The target, the Ig-like domain-containing protein annotated as pesticidal crystal protein Cry22Aa, from unclassified Bacteroidota: MKHCFNSFLGCLIVCLMISCNKTEDPSDTIQPFITMKGDNPVWIRVGEAYTEPGAHAWDVNELGDTISISNMLTIDNNVNTDIIGGYRVIYNVKDASGNEAKPVVRNVYVNIF

The starting design, a 77-residue minibinder: SIEEYMEMIEELLDALMKKAEAQEADENSPGNNVDFYKEQRKMYEKLRSRAEKGEDLEETRRQLKLILMSLEIAAAQ

Co-folded model of the target and the binder:
Amino acid sequence: MKHCFNSFLGCLIVCLMISCNKTEDPSDTIQPFITMKGDNPVWIRVGEAYTEPGAHAWDVNELGDTISISNMLTIDNNVNTDIIGGYRVIYNVKDASGNEAKPVVRNVYVNIF
Amino acid sequence: SIEEYMEMIEELLDALMKKAEAQEADENSPGNNVDFYKEQRKMYEKLRSRAEKGEDLEETRRQLKLILMSLEIAAAQ
Repeated sequence: MKHCFNSFLGCLIVCLMISCNKTEDPSDTIQPFITMKGDNPVWIRVGEAYTEPGAHAWDVNELGDTISISNMLTIDNNVNTDIIGGYRVIYNVKDASGNEAKPVVRNVYVNIF
Repeated sequence: SIEEYMEMIEELLDALMKKAEAQEADENSPGNNVDFYKEQRKMYEKLRSRAEKGEDLEETRRQLKLILMSLEIAAAQ
């Protein structure tokens, strides 16, 4: 009951999900990446609204193509525009293989001026 | 006076930075970010340099007052 999706299909079929006569599946180890939208840092006057611009998340598939995984993006946004100070909006993504992008951070500063 | 503003700003920045650094270990603390006070210190240091050179003193005093007001509000939070 062994499958290999390489040229040795008959003998190493058990490697269907792993690998047979092929370098490791690079998509299992390639980190996804995140590109932020909008400005960094952002300065907000206290009492004004903060509209989170968002980000795009990208992965590289088994064929080497760049694909969008923005539906898997998480955004940790605790900006409180009523309290003067600094805030970090943190973007994370994990692809279907479990590889995590390097976190990306937007600095948001709330001040009276 | 400019000198009074600068003295108060230095004392508040030192105190607020220490507080922010202690709170940095708890990354869920809103409004006490070390990066915010680093930016405030950068702004202050430019204004201190202007004051020491005697440049644009009325505007420099006005901007120092704004920084001081911001730091006083932050200290009261």

The site lies across the target's strands and neighboring loops. The strands present Trp43, Tyr109 and Asn111, along with a stretch running from Gly85 and Gly86 to Arg88, while the loops supply greasy Ile83, Ile84, Ile112 and Phe113. The binder meets this surface mainly with its second and third helices, and its Glu24 and Asp35 form salt bridges with the target's Arg88.

Every structure and binding outcome here is computed, not measured. Each design is built on the best so far, the incumbent, and compared with it. Mutations come in pairs, so neither can take sole credit or blame.

E39V/Q77W is predicted to impair binding severely. In the binder's second helix, Val39 still rests on the target's Trp43 and Tyr109, as glutamate did. At the binder's tip, however, Gln77 lay against the target's Ile83 and Ile84 and hydrogen bonded to the Ile84 backbone. Tryptophan finds no steady contact, so losing this anchor is a plausible cause.

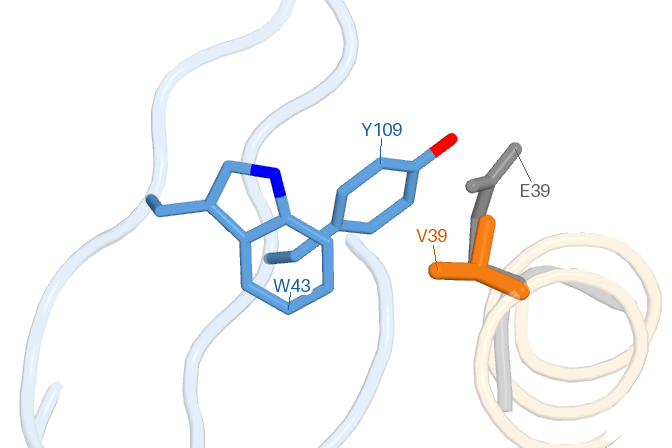
E39V beside the target's Trp43 and Tyr109, with the old side chain gray, the new one orange and target residues blue. Dashes in these pictures mark polar contacts in a single prediction; the text goes by what most predictions agree on, which may be fewer bonds.

Introduced into the binder, P30E/S70K gives a predicted affinity that is badly compromised. The complex no longer settles into a reliable arrangement. The binder's loop residue Pro30 had no lasting contact, but Ser70, in the third helix, hydrogen bonded to the target's Asn111 and touched Ile112. A long, charged lysine may not fit there.

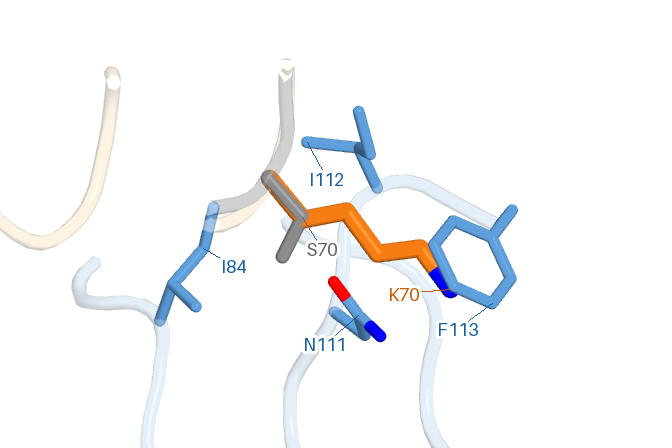
S70K laid onto the earlier pose, near the target's Ile84, Asn111, Ile112 and Phe113.

In terms of predicted binding to the target, D35Q/F36Y leaves the binder on par with the incumbent, which stays. Neutral Gln35 gives up the salt bridge to the target's Arg88. Next door in the second helix, Tyr36 keeps most of phenylalanine's contacts, including the target's Ile84, Gly85 and Tyr109, losing Trp43 but adding a hydrogen bond to Asn111. Gains and losses may simply cancel.

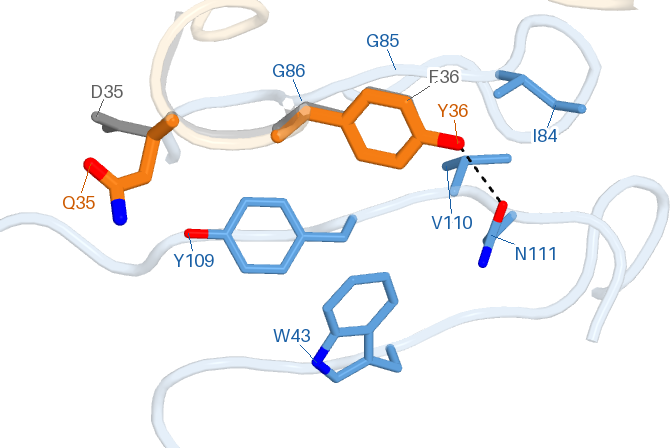
F36Y and D35Q, with target residues including Trp43, Ile84, Tyr109 and Asn111.

For the E39L/L66M variant, the interface is predicted to bind better, making this the new incumbent. Leu39 meets the same target rings, Trp43 and Tyr109, and a hydrocarbon side chain likely suits them better than a charged one. In the third helix, flexible Met66 keeps leucine's contact with the target's Phe113 and also reaches Ile112.

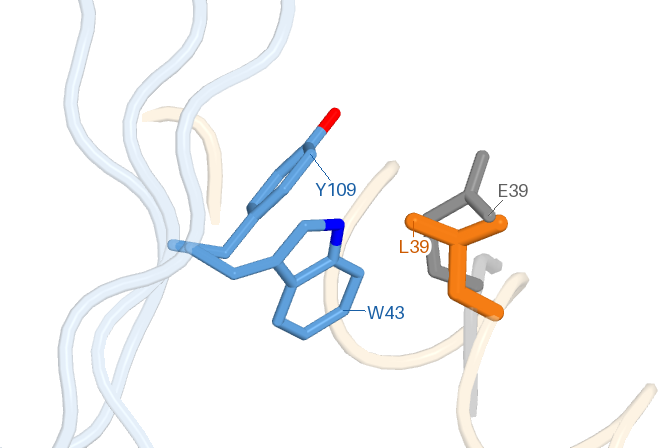
E39L against the target's Trp43 and Tyr109.

For N33H/I67M, the predicted call is worse. Early in the second helix, His33 preserves asparagine's hydrogen bond to the target's Gly86 backbone and adds contact with Gly85 and Tyr87. Met67 loses isoleucine's faint touch on the target's Phe113. The cost may be indirect: the binder's Asn32 drops its hydrogen bonds to the target's Arg88 and Asn107, and the binder's Met43 leaves Phe113.

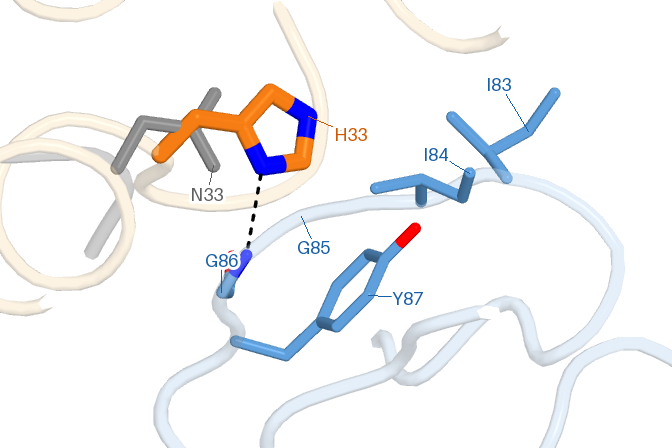
N33H alongside the target's stretch from Ile83 to Tyr87.

As a result of N33H/D35F, expected affinity decreases sharply. Asp35 only grazed the target's Tyr109, and Phe35 now reaches Trp43. But the binder's His33 and Asn32 lack the former hydrogen bonds to the target's Gly86 backbone, and the Glu24 salt bridge goes too. An extra ring apparently cannot make up for these losses.

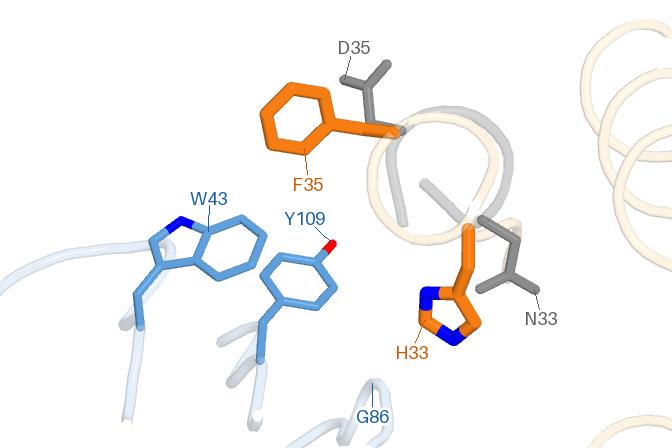
D35F and N33H near the target's Trp43, Gly86 and Tyr109, with the old binder laid onto the new pose.

D35G/L39F is predicted to improve binding, and it takes over as incumbent. Gly35, like aspartate, hardly meets the target's Tyr109, while Phe39 offers Trp43 and Tyr109 a broad aromatic face, plausibly a better match than leucine. The binder's Phe36 picks up the target's Trp43, Asn32 hydrogen bonds to Tyr109, and the Ser29 backbone bonds to Arg88, although Glu24 loses its salt bridge.

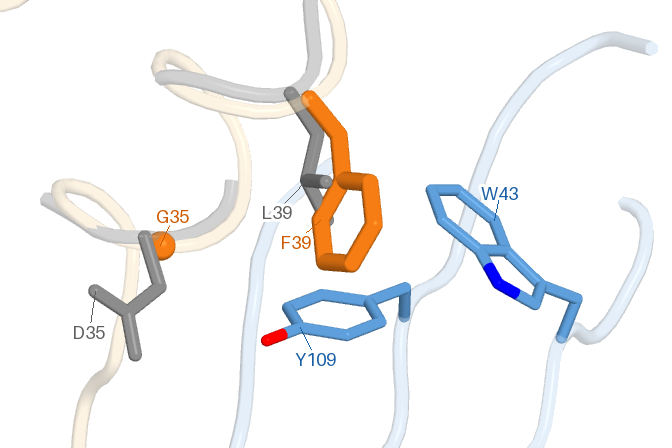
L39F and D35G beside the target's Trp43 and Tyr109.

Introduced into the binder, I73L/Q77R gives a modelled affinity that is much weaker. In the third helix, Leu73 contacts the target's Ile112 instead of Ile84. Arg77 retains glutamine's backbone hydrogen bond and its contact with Ile83, but no longer rests against Ile84. Both positions thus give up packing on the same target isoleucine, which may explain the drop.

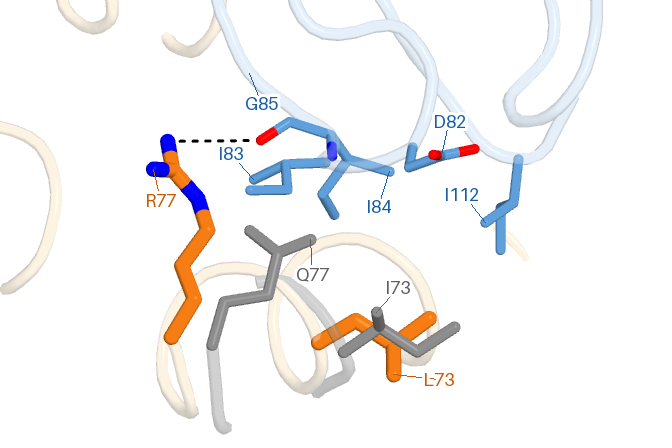
Q77R and I73L near the target's Asp82, Ile83, Ile84, Gly85 and Ile112.

In terms of computed binding, P30F/F36H makes the binder far inferior to the incumbent. No dependable pose emerges. The binder's Pro30 had formed a backbone-to-backbone hydrogen bond with the target's Arg88, and Phe36 spanned Trp43, Ile84, Gly85, Tyr109 and Asn111. Histidine may be too small and polar for that central seat, and removing proline may loosen the loop.

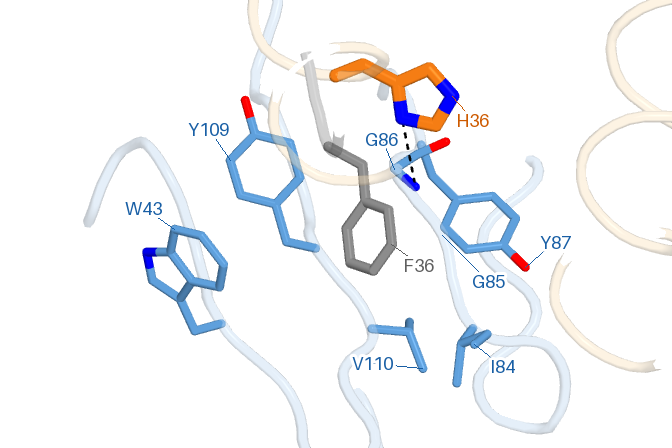
F36H among target residues including Trp43, Ile84, Gly85 and Tyr109.

For the E27D/G31F variant, the interface is expected to bind better, and both loop mutations are carried forward. Where Glu27 just brushed the target's Arg88, Asp27 hydrogen bonds to it through the backbone. Phe31 gives up glycine's backbone bond to Arg88 but lies against the target's Tyr87. That new aromatic contact may outweigh the losses, which include Asn32's hydrogen bond to Arg88.

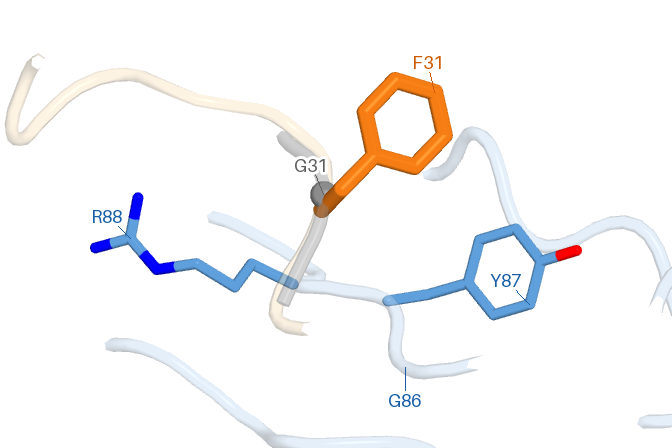
G31F beside the target's Gly86, Tyr87 and Arg88.

The computed call on F31S/N32L is worse. Neither new loop residue holds the target steadily. Serine lacks the ring that met the target's Tyr87, and leucine cannot reproduce Asn32's side-chain hydrogen bonding at Asn107 and Tyr109. The binder's Asp27, Ser29 and Pro30 also lose their backbone bonds to the target's Arg88, as Pro30 moves over to Gly85 and Gly86.

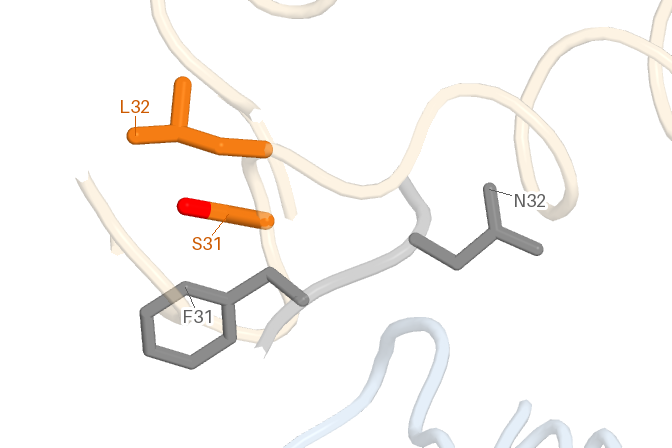
N32L and F31S with the old binder laid onto the new pose, and no target residue close enough to draw.

As a result of N28F/M43Q, predicted affinity falls steeply. Loop position 28 only skims the target's Arg88 with either side chain. In the second helix, Met43 leaned on the target's Phe113, and polar glutamine does not. That lost hydrophobic contact may matter, as may the loop's three backbone bonds to Arg88, which disappear here too.

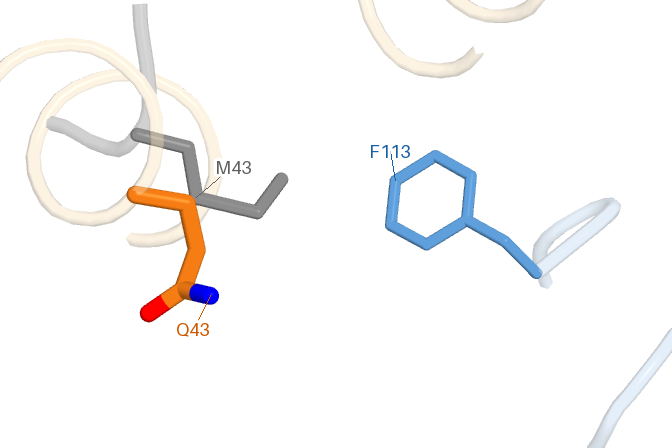
M43Q next to the target's Phe113.

Q40P/S70A is expected to weaken binding greatly. Pro40 sits against the target's Phe113, which glutamine scarcely reached, but proline tends to disrupt a helix. Ala70 still touches the target's Ile112, yet has no hydroxyl to bond with Asn111. The binder's Phe31 also leaves the target's Tyr87, suggesting that the disturbance spreads to the loop.

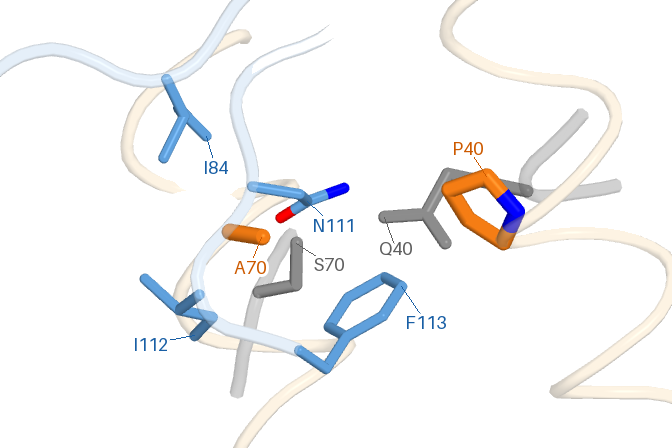
S70A and Q40P near the target's Ile84, Asn111, Ile112 and Phe113.

Introduced into the binder, F31E/F36N gives an expected affinity that is heavily compromised. Glu31 abandons the target's Tyr87. Asn36 hydrogen bonds to the target's Gly86 backbone, but gives up phenylalanine's whole patch, from Trp43 to Asn111. A new polar link seems poor compensation for two aromatic rings.

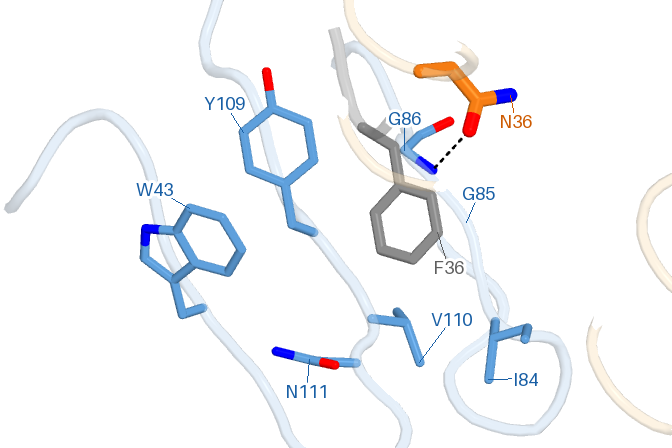
F36N among target residues including Trp43, Ile84, Gly86 and Tyr109.

In terms of predicted binding, F31L/I73V puts the binder well below the incumbent. The pose shifts: Leu31 meets the target's Ile84 rather than Tyr87, and the loop's backbone bonds to Arg88 break. Shorter Val73 still contacts the target's Ile84. Being hydrophobic is perhaps not enough at these positions without the size and shape to match.

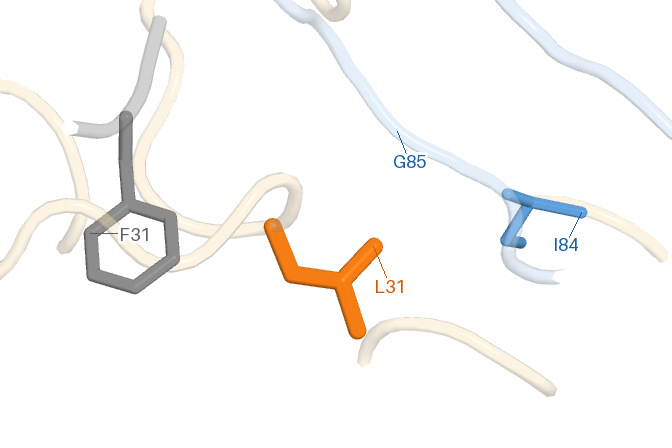
F31L near the target's Ile84 and Gly85, with the old binder laid onto the new pose.

For the F39V/M43L variant, the interface is modelled to bind much worse. Val39 still touches the target's Trp43 and Tyr109, and Leu43 still touches Phe113, so the partners alone do not explain it. Valine covers less surface than phenylalanine and favors helices less, and the binder's loop again lets go of its backbone bonds to the target's Arg88.

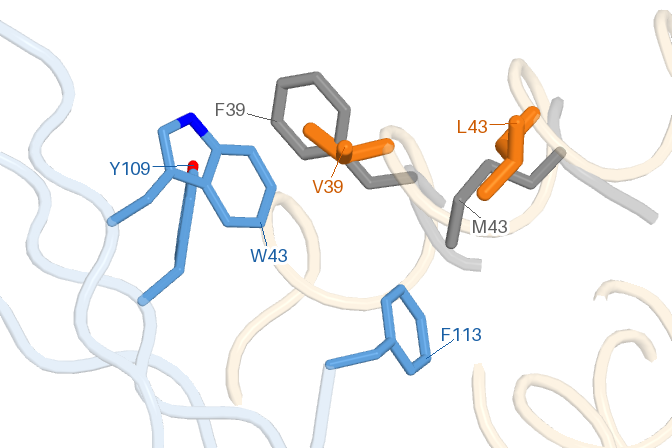
F39V and M43L with the target's Trp43, Tyr109 and Phe113.

For F36L/I73S, the predicted call is far worse. Leu36 keeps the target's Gly85, Tyr109 and Asn111 but misses Trp43 and Ile84, and small, polar Ser73 also leaves Ile84. The binder's Phe39 loses the target's Tyr109 and Met43 loses Phe113, suggesting a looser fit across the hydrophobic face.

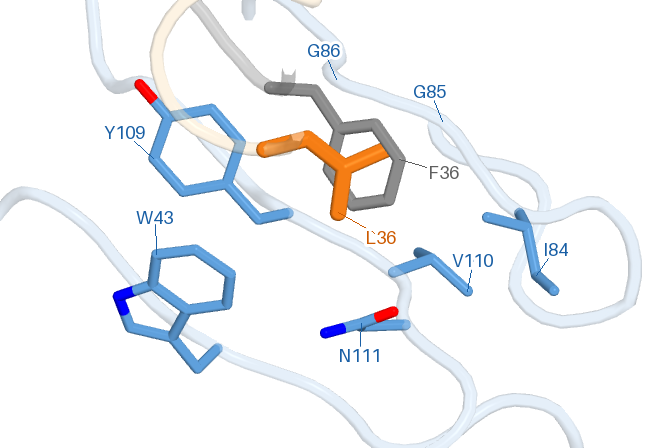
F36L among target residues including Trp43, Ile84, Gly85, Tyr109 and Asn111.

The best design overall is the one produced by E27D/G31F, which carries E27D/G31F/D35G/E39F/L66M relative to the start. It has a confidently modelled interface and is predicted to bind far better than the starting design.

Its sequence: SIEEYMEMIEELLDALMKKAEAQEADDNSPFNNVGFYKFQRKMYEKLRSRAEKGEDLEETRRQLKMILMSLEIAAAQ

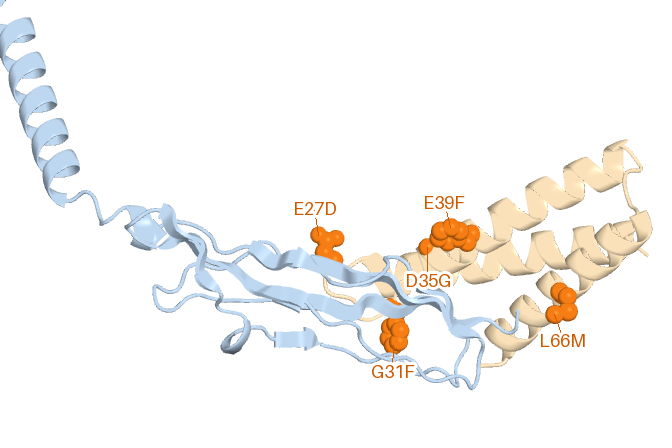
The whole final complex, with the target pale blue, the binder pale orange and side chains that differ from the start as orange spheres.

For this target, the predictions favor large aromatic side chains at binder positions 36 and 39, covering the target's Trp43 and Tyr109, and another at 31 against Tyr87. Tyrosine appears tolerable at 36. They favor methionines at binder positions 43 and 66 around the target's Phe113, a small hydrogen-bonding serine at 70 for Asn111, and Ile73 and Gln77 holding Ile84. They also favor a binder loop whose backbone, at Asp27, Ser29 and Pro30, bonds to the target's Arg88, followed by Asn32 and Asn33 bonding to Gly86. Salt bridges to Arg88 look dispensable: the best design has none, and the one from Glu24 returns in several designs predicted to be weaker.

With the caveat that mutations were only tested in pairs, the predictions argue against smaller or nonaromatic replacements for the three phenylalanines, histidine at 33 or 36, proline at 40, and changes at 70, 73 or 77 that give up the hold on the target's Asn111 and Ile84.